# Computational redesign of a minibinder against the acetolactate synthase small subunit

The target is the bacterial acetolactate synthase small subunit, and the binder is a minibinder of 78 residues.

Target sequence: MNHVITALVENQPGVLARVVGLISGRGFNIDSLNVAPQPDATASLMTIQVLGDDRVLEQVTKQLNKLVDVVKVSDLTTKSFIEREVVMLKVAVPTAKRGELRDLVAITGAEIVAVQAKSVVVSMVGDRKKLAEFVELLKQFTILEMSRSGVIAVSSDEADRETTKRKTSPSKRGGMTK

Starting binder sequence: SDDEAIEEALDEALEELIAYLRRPFGPNVSFRPDPDDSLSMRFNEDSLTSPEFRAALKRFLDVFQLRFAWRRRRRERS

Folding the sequences together gives this model.
């Protein structure tokens, strides 16, 4: 199963390696890792896309929450969330077919980022389904290179604060106070 | 200065580790360099089955995080 996990971590030496080590040591394949500092630069948000058994991952998530310098770990896959990834494709495109590529890029909402003598580089930002459909369409042109950033995600969790029906301000960590 | 020498050493260590991670047996790694101190990586399915790759990745993450902490402390002193 494919999971998107976020880990809010304090920026202390070793915490990133401990998080990744715990996940990979339990037999999960990590598809992608993104780390970016939060507005409070004492912390960073890790976004980790993993493939593995749902039950084992639930146990791993609990263990991650107990690590030193790990503030909070969430499996967003069990919640409402929004994901985005960037893909770039270098495709072999004969000059005669550049119009077809241009039209396909325009229809899909992608972007041409470079044009070379026998190839074109295109990019798209989207969720996993949109990117998979785009890559499938581009297979009609020989794909020379594909580069993907990995997933970033945020919860869209108004209904999702555990089982909550409470109207107290549940978004405490870094709410509007900063 | 000592601060400059330390930062150069950390930068060099990161470059060596990312070059190793990008070798033919490694993942398709995307790395966004400074100045924003962020990291983005994608892995091939088989990469994390290699103990050598896992060790290199752990060391990379350690050095990345040490560099981030060092740069933050430098900014606080200036």
């Amino acid at each position: 199963m494919n999971h998107v996990i976020t880990a809010l971590v304090e920026n202390q030496p070793g915490v990133l390696a401990r998080v990744v080590g715990l996940i990979s040591g339990r037999g999960f394949n990590i598809d992608s890792l993104n780390v970016a500092p939060q507005p409070d630069a004492t912390a960073s948000l890790m976004t980790i896309q993993v493939l593995g058994d749902d039950r084992v991952l639930e146990q791993v998530t609990k263990q991650l929450n107990k690590l030193v310098d790990v503030v909070k770990v969430s499996d967003l896959t069990t919640k409402s969330f929004i994901e985005r990834e960037v893909v770039m494709l270098k495709v072999a495109v004969p000059t005669a077919k550049r119009g077809e590529l241009r039209d396909l890029v325009a229809i899909t909402g992608a972007e041409i980022v470079a044009v070379q003598a026998k190839s074109v580089v295109v990019s798209m930002v989207g969720d996993r389904k949109k990117l998979a459909e785009f890559v499938e369409l581009l297979k009609q042109f020989t794909i020379l290179e594909m580069s993907r950033s990995g997933v970033i995600a945020v919860s869209s969790d108004e209904a999702d604060r555990e089982t909550t029906k409470r109207k107290t301000s549940p978004s405490k960590r870094g709410g509007m106070t900063k | 200065s000592d601060d400059e020498a330390i930062e150069e050493a950390l930068d060099e260590a990161l470059e060596e580790l990312i070059a190793y991670l990008r070798r033919p047996f490694g993942p398709n790694v995307s790395f966004r360099p400074d100045p924003d101190d962020s990291l983005s990586m994608r892995f091939n399915e088989d990469s994390l089955t290699s103990p050598e790759f896992r060790a290199a990745l752990k060391r990379f993450l350690d050095v990345f995080q040490l560099r981030f902490a060092w740069r933050r402390r430098r900014r606080e002193r200036s």

No laboratory test stands behind this account: the structures and the effects on binding are all model predictions.

## The middle of the binder's strand and the helix facing Leu16

Round 1 makes two changes to the starting design: serine in place of Leu39, in the binder's second strand, and tyrosine in place of Phe64, in its second helix. The pair is predicted to be strongly deleterious, and the starting design remains the running best. Before the changes, Leu39 packs against target Val35 and pairs with it backbone to backbone, while Phe64 packs against target Leu16. Afterwards the model finds no dependable placement for the binder, so neither contact can be traced. Both changes add polarity where the partner is greasy, which may be the problem, but the round cannot divide the blame.

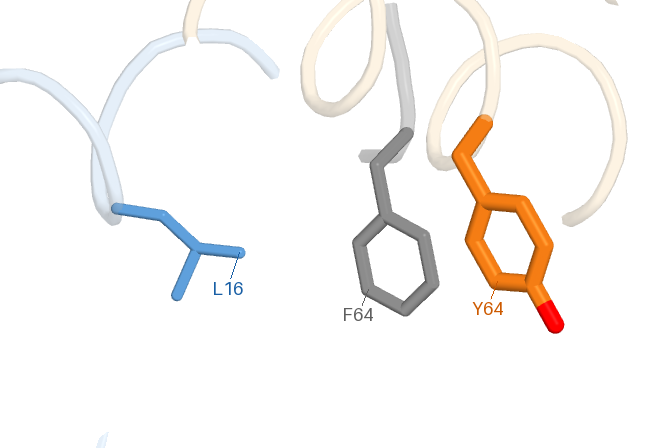
Tyrosine in place of Phe64, laid onto the earlier design's pose, with the old side chain gray, the new one orange and target residue Leu16 blue. Here and below, any dashes link polar atoms that lie close in one sampled model; only those that persist from model to model count as bonds in the text.

Round 2 puts glutamine in place of Leu39 and arginine in place of Asp62, which lies on the second helix. This version ranks far lower than the running best, which is kept. Leu39 again starts out packed on target Val35, and Asp62 sits only at the fringe of target Gly14 and Ala17. With both changed, the docked arrangement is no longer predicted with confidence. Glutamine is close to leucine in size but polar, so a poor match to Val35 is a plausible cause; the charge reversal at position 62 could also contribute.

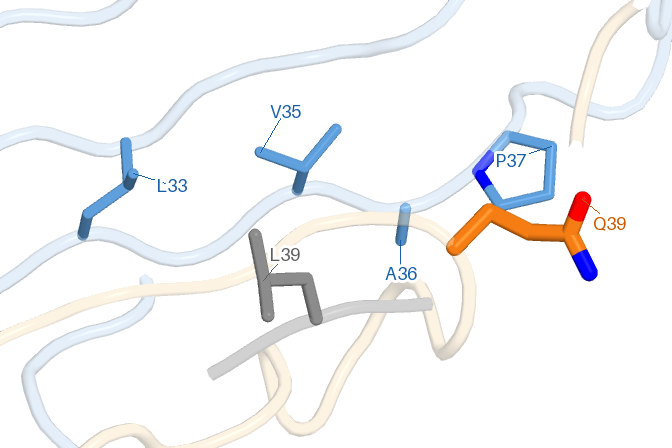
Glutamine in place of Leu39, laid onto the earlier design's pose, with target residues Leu33, Val35, Ala36 and Pro37.

## The strand's ends, its charged position and the far end of the helix

Round 3 combines lysine in place of Ser38, at the start of the strand, alanine in place of Leu48, in the loop after it, and tryptophan in place of Phe68, late in the second helix. The trio comes out behind in the prediction, and the running best is unchanged. Lys38 still touches target Ala36, as Ser38 does. Ala48 trades the contact with target Ile30 for one with Asn29, and Trp68 keeps target Asn11 but loses Pro37 and Ala41. Some contacts appear elsewhere, including Arg54 on target Ser24 and Leu57 on target Val20, without rescuing the ranking. Alanine may simply be too small to fill leucine's place beside Ile30, though the three effects are not separated.

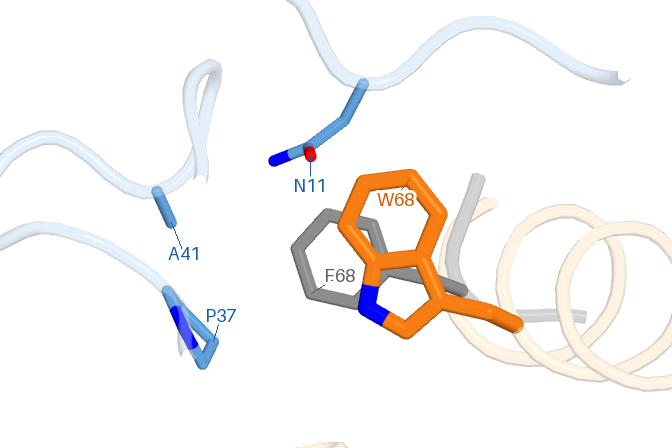
Tryptophan in place of Phe68, with target residues Asn11, Pro37 and Ala41.

Round 4 introduces proline in place of Asp37 and lysine in place of Arg42, both in the second strand. The predicted effect is strongly negative, so the design is not carried forward. Asp37 has only marginal contact with target Pro37. Arg42 does more: it forms a salt bridge with target Glu85 and packs on Arg148 and Gly150, despite sharing Arg148's positive charge. The model no longer places the changed binder reliably. Since lysine preserves the charge at position 42, proline is the more drastic substitution, but this round alone cannot convict it.

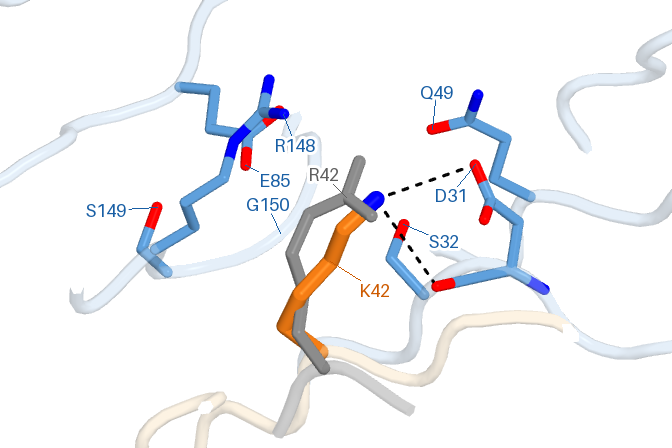
Lysine in place of Arg42, with target residues Asp31, Ser32, Gln49, Glu85, Arg148, Ser149 and Gly150.

In round 5, tyrosine takes the place of Met41 in the strand, and proline takes the place of Lys58 in the second helix. Together they are predicted to be very harmful, and the running best stands. Met41 pairs with target Leu33 through the backbone and also packs on it; Lys58 packs on target Ala17. Neither contact survives in a pose the model trusts. Proline generally disrupts a helix, a likely contributor here, while the effect of the larger, more polar tyrosine remains unresolved.

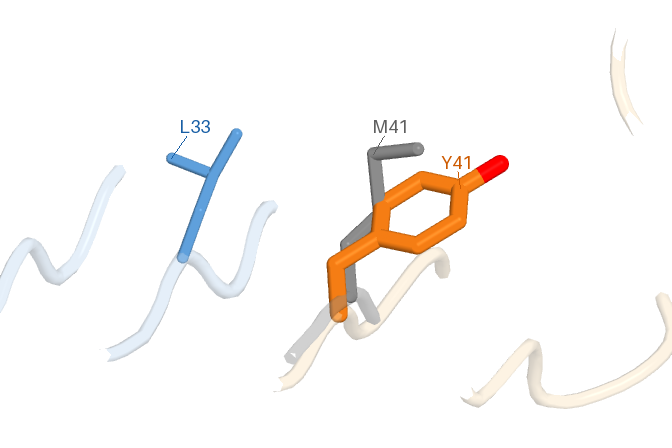
Tyrosine in place of Met41, with target residue Leu33.

## The helix face along Ala17, Val20 and Asn11

Round 6 places leucine at Lys58 and methionine at Phe68, both on the second helix. The combination comes out ahead in the prediction and becomes the running best. Where Lys58 touches only target Ala17, Leu58 reaches Ala17, Val20 and Gly21. Met68 holds on to target Asn11 but gives up Pro37 and Ala41. Arg42 also gains a side-chain hydrogen bond to the backbone of target Asp31, while Arg72 loses its packing on Thr42. Swapping a charge for a greasy side chain plausibly suits the Ala17 and Val20 surface, although Met68 arrives at the same time.

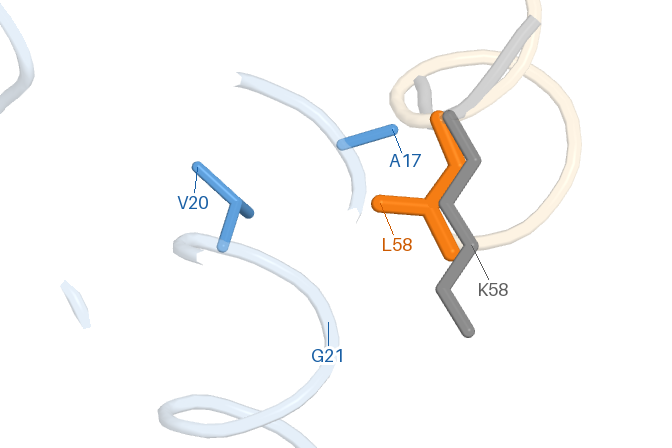
Leucine in place of Lys58, with target residues Ala17, Val20 and Gly21.

Round 7 tests asparagine in place of Leu39 and serine in place of Gln65, on the second helix. The result ranks far lower, leaving the running best as it was. Leu39 packs on target Val35 and uses its backbone to bond with Val35 and Asn34. The side chain of Gln65 bonds to the backbone of target Gln12, Gly14, Val15 and Leu16, and packs on Pro13 and Leu16. None of this is recovered in a confident arrangement. Serine is much shorter than glutamine and asparagine is polar, so either change could plausibly hurt.

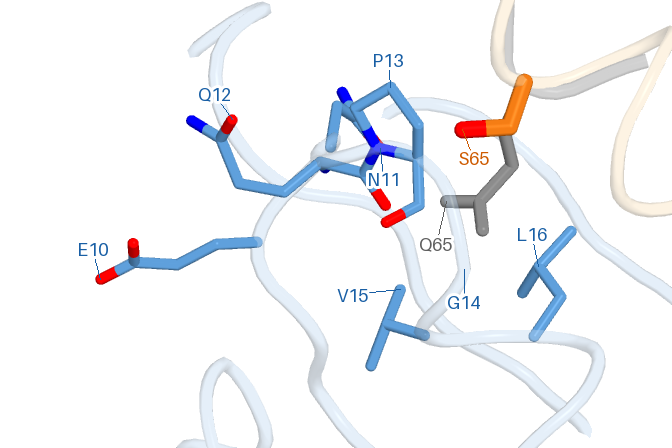
Serine in place of Gln65, laid onto the earlier design's pose, with target residues Glu10, Asn11, Gln12, Pro13, Gly14, Val15 and Leu16.

## The charged strand position and its neighbors

Round 8 returns to position 42 with lysine in place of Arg42, alongside alanine in place of Pro51 at the second helix. This pair is predicted to be neutral, and the running best is retained. Arg42 bonds to the backbone of target Asp31 and forms a salt bridge with Glu85; Lys42 forms salt bridges with both Asp31 and Glu85. Each remains near the like-charged Arg148. Position 51 has no lasting target contact with either residue. The shared positive charge is a reasonable explanation for the similar ranking.

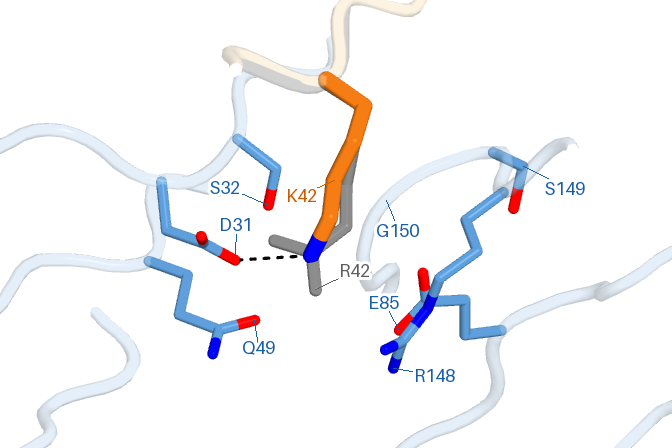
Lysine in place of Arg42, with target residues Asp31, Ser32, Gln49, Glu85, Arg148, Ser149 and Gly150.

Round 9 pairs glycine in place of Asn28, in a loop, with asparagine in place of Leu66, on the second helix. It is predicted to be severely harmful and is set aside. Asn28 lies at the margin of target Met146 and Ser147, whereas Leu66 packs directly on Pro13. Once both are altered, the model loses confidence in how the binder docks. A polar side chain facing Pro13 is a plausible reason, with the glycine's share still unknown.

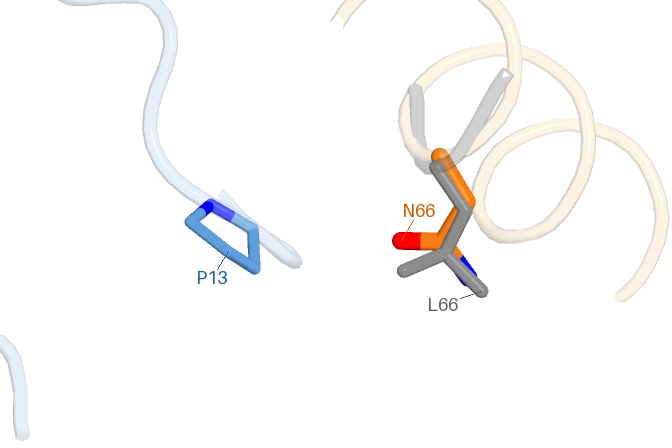
Asparagine in place of Leu66, with target residue Pro13.

Round 10 substitutes tyrosine for Phe43, in the strand, and asparagine for Thr49, in the following loop. The version ranks lower than the running best, which therefore stays. Tyr43 keeps the backbone pairing with target Asp31 and the packing on Ile30 and Asp31, but not the contact with Ser32. Asn49 gains a hydrogen bond to target Asn29. Meanwhile Arg42 exchanges its bond to the backbone of Asp31 for one to target Gln49. The added polarity of tyrosine may suit this packed position less well, but the mixed contacts do not settle the matter.

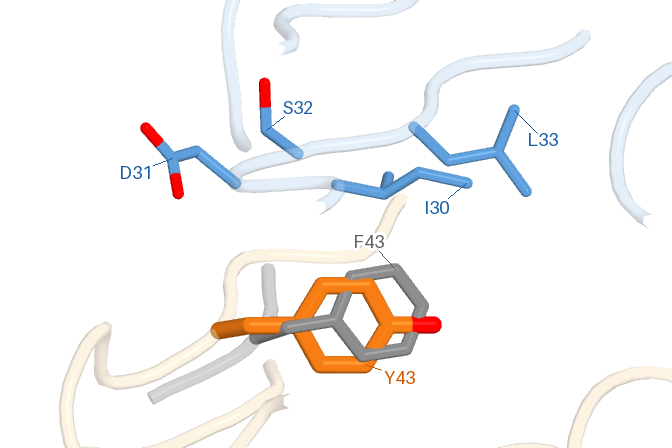
Tyrosine in place of Phe43, with target residues Ile30, Asp31, Ser32 and Leu33.

## The loop by Ile30 and the helix beside Pro13

Round 11 has methionine in place of Leu48, in the loop, and leucine in place of Ala69, on the second helix. The predicted effect is positive, and this design becomes the running best. Met48 stays packed on target Ile30. Ala69 is only near Pro13, while Leu69 packs on Asn11, Gln12 and Pro13. In exchange, Met41 loses its packing on target Leu33 and Gln65 its packing on Pro13. The larger greasy side chain at position 69 is the likelier source of the gain, though it is not tested alone.

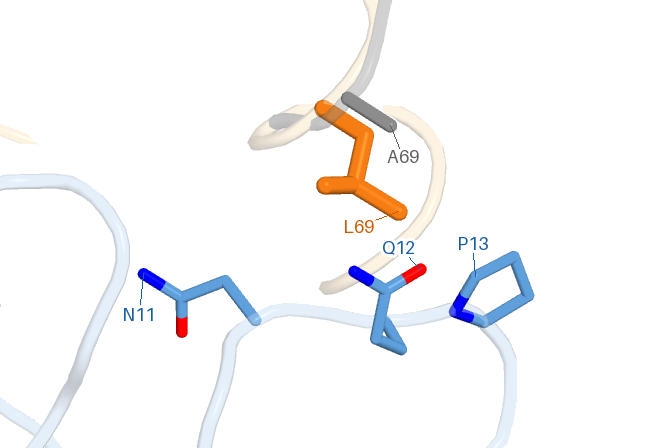
Leucine in place of Ala69, with target residues Asn11, Gln12 and Pro13.

Round 12 brings together glycine in place of Asn28, isoleucine in place of Pro33, in the first strand, and lysine in place of Arg42. The set is predicted to be beneficial and is carried forward as the running best. Arg42 starts with a salt bridge to target Glu85 and a hydrogen bond to Gln49; Lys42 retains only its packing on Arg148, with like charges still close. Asn28 has marginal contact with Met146 and Arg148, and Gly28 has no steady contact. Position 33 touches nothing on the target before or after. Elsewhere, Met41 regains Leu33, and Ser40 swaps its bond to the backbone of Ser149 for one to Asn34. These contacts do not explain the improvement.

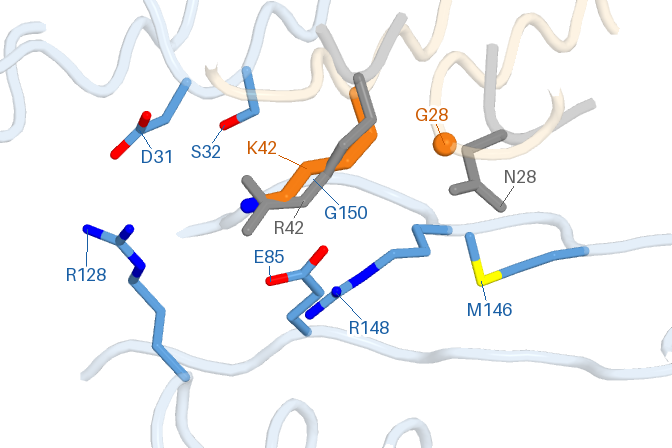
Lysine in place of Arg42 and glycine in place of Asn28, with target residues Asp31, Ser32, Glu85, Arg128, Met146, Arg148 and Gly150.

Round 13 changes two positions to glutamine: Thr49, in the loop, and Arg72, near the end of the second helix. The model ranks the result level with the running best, which is kept. Position 49 has no steady target contact in either version. Gln72 keeps Arg72's packing on target Ala41 and adds a side-chain hydrogen bond to its backbone. The new bond perhaps offsets the loss of charge.

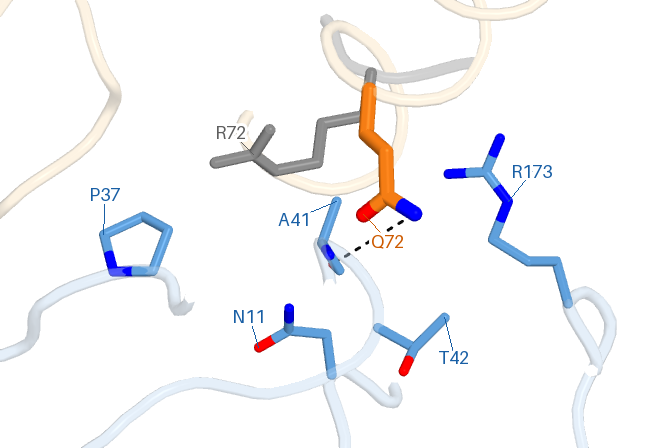
Glutamine in place of Arg72, with target residues Asn11, Pro37, Ala41, Thr42 and Arg173.

## The start of the strand and the helix core, revisited

Round 14 sets alanine in place of Ser38 and lysine in place of Leu69. The pair is predicted to be harmful, and the running best does not change. Ala38 packs on target Ala36, where Ser38 is only at the edge of Val35, Ala36 and Pro37. Lys69 keeps Pro13 but loses Asn11 and Gln12, and nearby Gln65 and Leu66 lose packing too. Ser40 regains a bond to the backbone of Ser149. A charged side chain probably fills Leu69's place poorly.

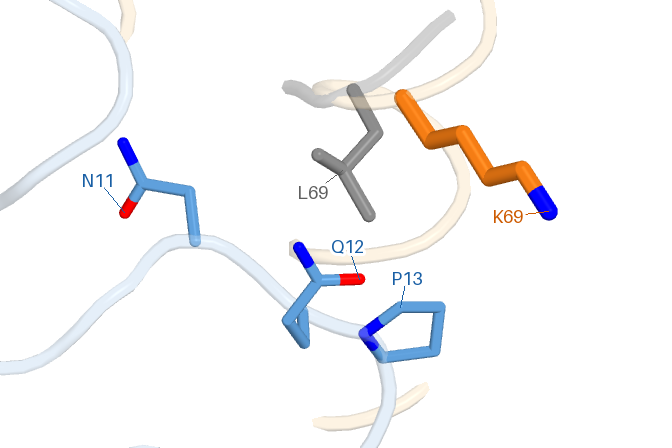
Lysine in place of Leu69, with target residues Asn11, Gln12 and Pro13.

Round 15 uses glutamate in place of Asp36, in the loop before the strand, and lysine in place of Phe64. It comes out far behind in the prediction and is dropped. Asp36 is merely close to target Pro37, while Phe64 packs on Leu16. The model gives no trustworthy docking for the changed binder. Replacing an aromatic ring with a charge beside Leu16 is the likelier fault, since glutamate keeps the charge of aspartate.

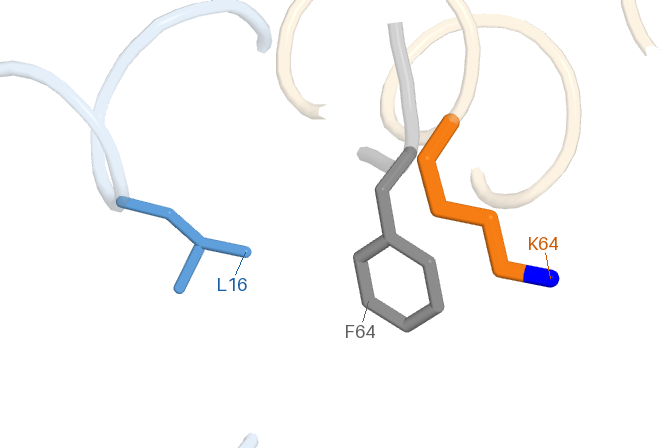
Lysine in place of Phe64, laid onto the earlier design's pose, with target residue Leu16.

Round 16 joins phenylalanine in place of Leu39, glutamine in place of Lys42 and isoleucine in place of Leu58. The design ranks lower, so the running best holds. Phe39 keeps Val35 and adds packing on Leu33. Gln42 gains side-chain bonds to the backbone of Asp31 and Gly150. Ile58, however, keeps only Ala17, losing Val20 and Gly21, and both Met41 and Leu61 lose contact with Leu33. The different shape of isoleucine may cost the helix some packing, but the gains elsewhere leave the cause uncertain.

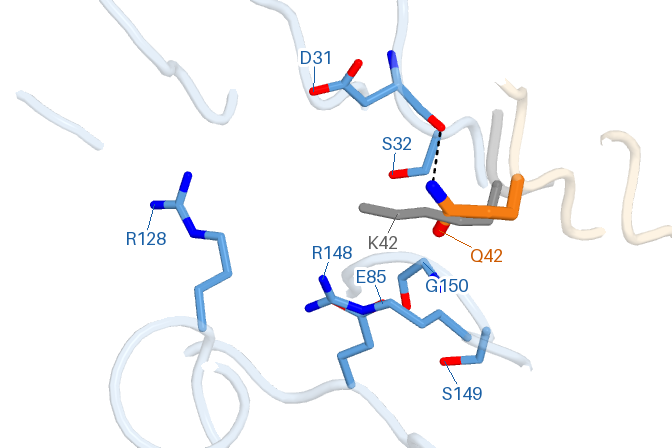
Glutamine in place of Lys42, with target residues Asp31, Ser32, Glu85, Arg128, Arg148, Ser149 and Gly150.

Round 17 installs isoleucine at Ser38 and histidine at Leu69. The predicted effect is strongly negative, and the running best remains. Ile38 packs on target Ala36. His69 bonds to the backbone of Asn11 and packs on Pro13, but no longer packs on Asn11 or Gln12. Gln65 gains Pro13, and Ser40 a bond to the backbone of Ser149. Histidine's polarity may be a poor substitute for leucine here, yet the contacts do not account for so large a drop.

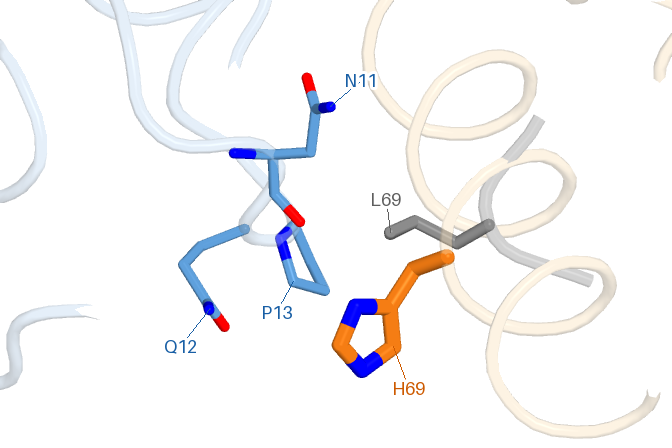
Histidine in place of Leu69, with target residues Asn11, Gln12 and Pro13.

Round 18 applies methionine twice on the second helix, in place of Arg54 and in place of Gln65. The double change is predicted to be harmless but no improvement, so the running best is retained. Met54 packs on target Ser24, which Arg54 only approaches. Met65 gives up all four side-chain bonds to the target's backbone, keeps Gln12 and Leu16, and adds packing on Asn11. Met68 shifts from Asn11 to Pro37. Added greasy packing may compensate for the lost hydrogen bonds.

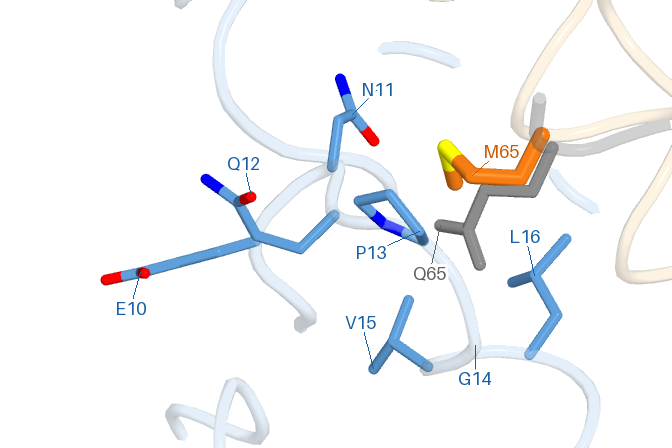
Methionine in place of Gln65, with target residues Glu10, Asn11, Gln12, Pro13, Gly14, Val15 and Leu16.

The best design overall is the one from round 12. It carries Gly28, Ile33, Lys42, Met48, Leu58, Met68 and Leu69, and ranks far above the starting design in the prediction.

Final binder sequence: SDDEAIEEALDEALEELIAYLRRPFGPGVSFRIDPDDSLSMKFNEDSMTSPEFRAALLRFLDVFQLRMLWRRRRRERS

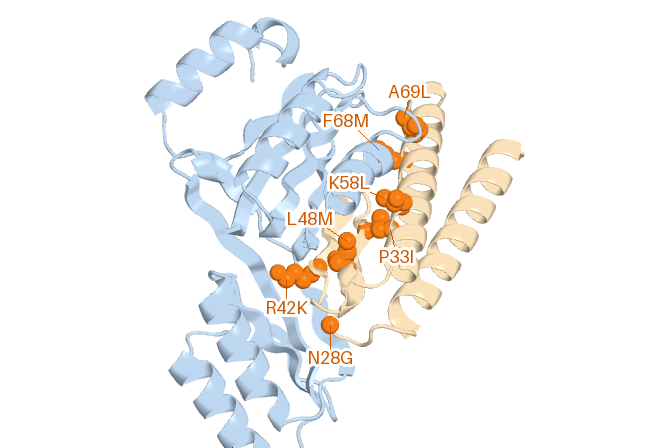
The whole final complex, with the target pale blue, the binder pale orange and the side chains that differ from the start shown as orange spheres.

## What this target wants from a binder

The predictions favor a strand that pairs with target residues Asp31 to Val35, backed by a helix with a greasy face. In the strand, Leu39 is the best choice tried against Val35: serine, glutamine and asparagine all accompany large losses, and phenylalanine a plain one, always alongside other changes. Met41 and Phe43 are also best left in place, since tyrosine at either position comes with a lower ranking.

On the helix, the predictions favor Phe64 against Leu16, Leu66 against Pro13, Leu58 across Ala17, Val20 and Gly21, and Leu69 across Asn11 to Pro13. Polar or charged replacements at 64, 66 and 69 appear only in designs that fall behind, as do proline and isoleucine at 58. Methionine serves well at 48 beside Ile30 and at 68 beside Asn11, within combinations that improve the ranking.

Other positions look more forgiving. Lysine can replace arginine at 42, provided its partner changes are tolerated, and glutamine is acceptable at 72. At 65, methionine matches glutamine, so those hydrogen bonds seem replaceable by packing; serine fails only in company with a change at Leu39. Every replacement of Ser38 belongs to a losing combination, which advises caution without proving that serine is needed.

The main things to avoid are polar or charged side chains against the greasy patches around Leu16 and Val35, and proline within the pairing strand or the contacting helix. Because the changes come in groups, these remain predicted preferences, not isolated effects.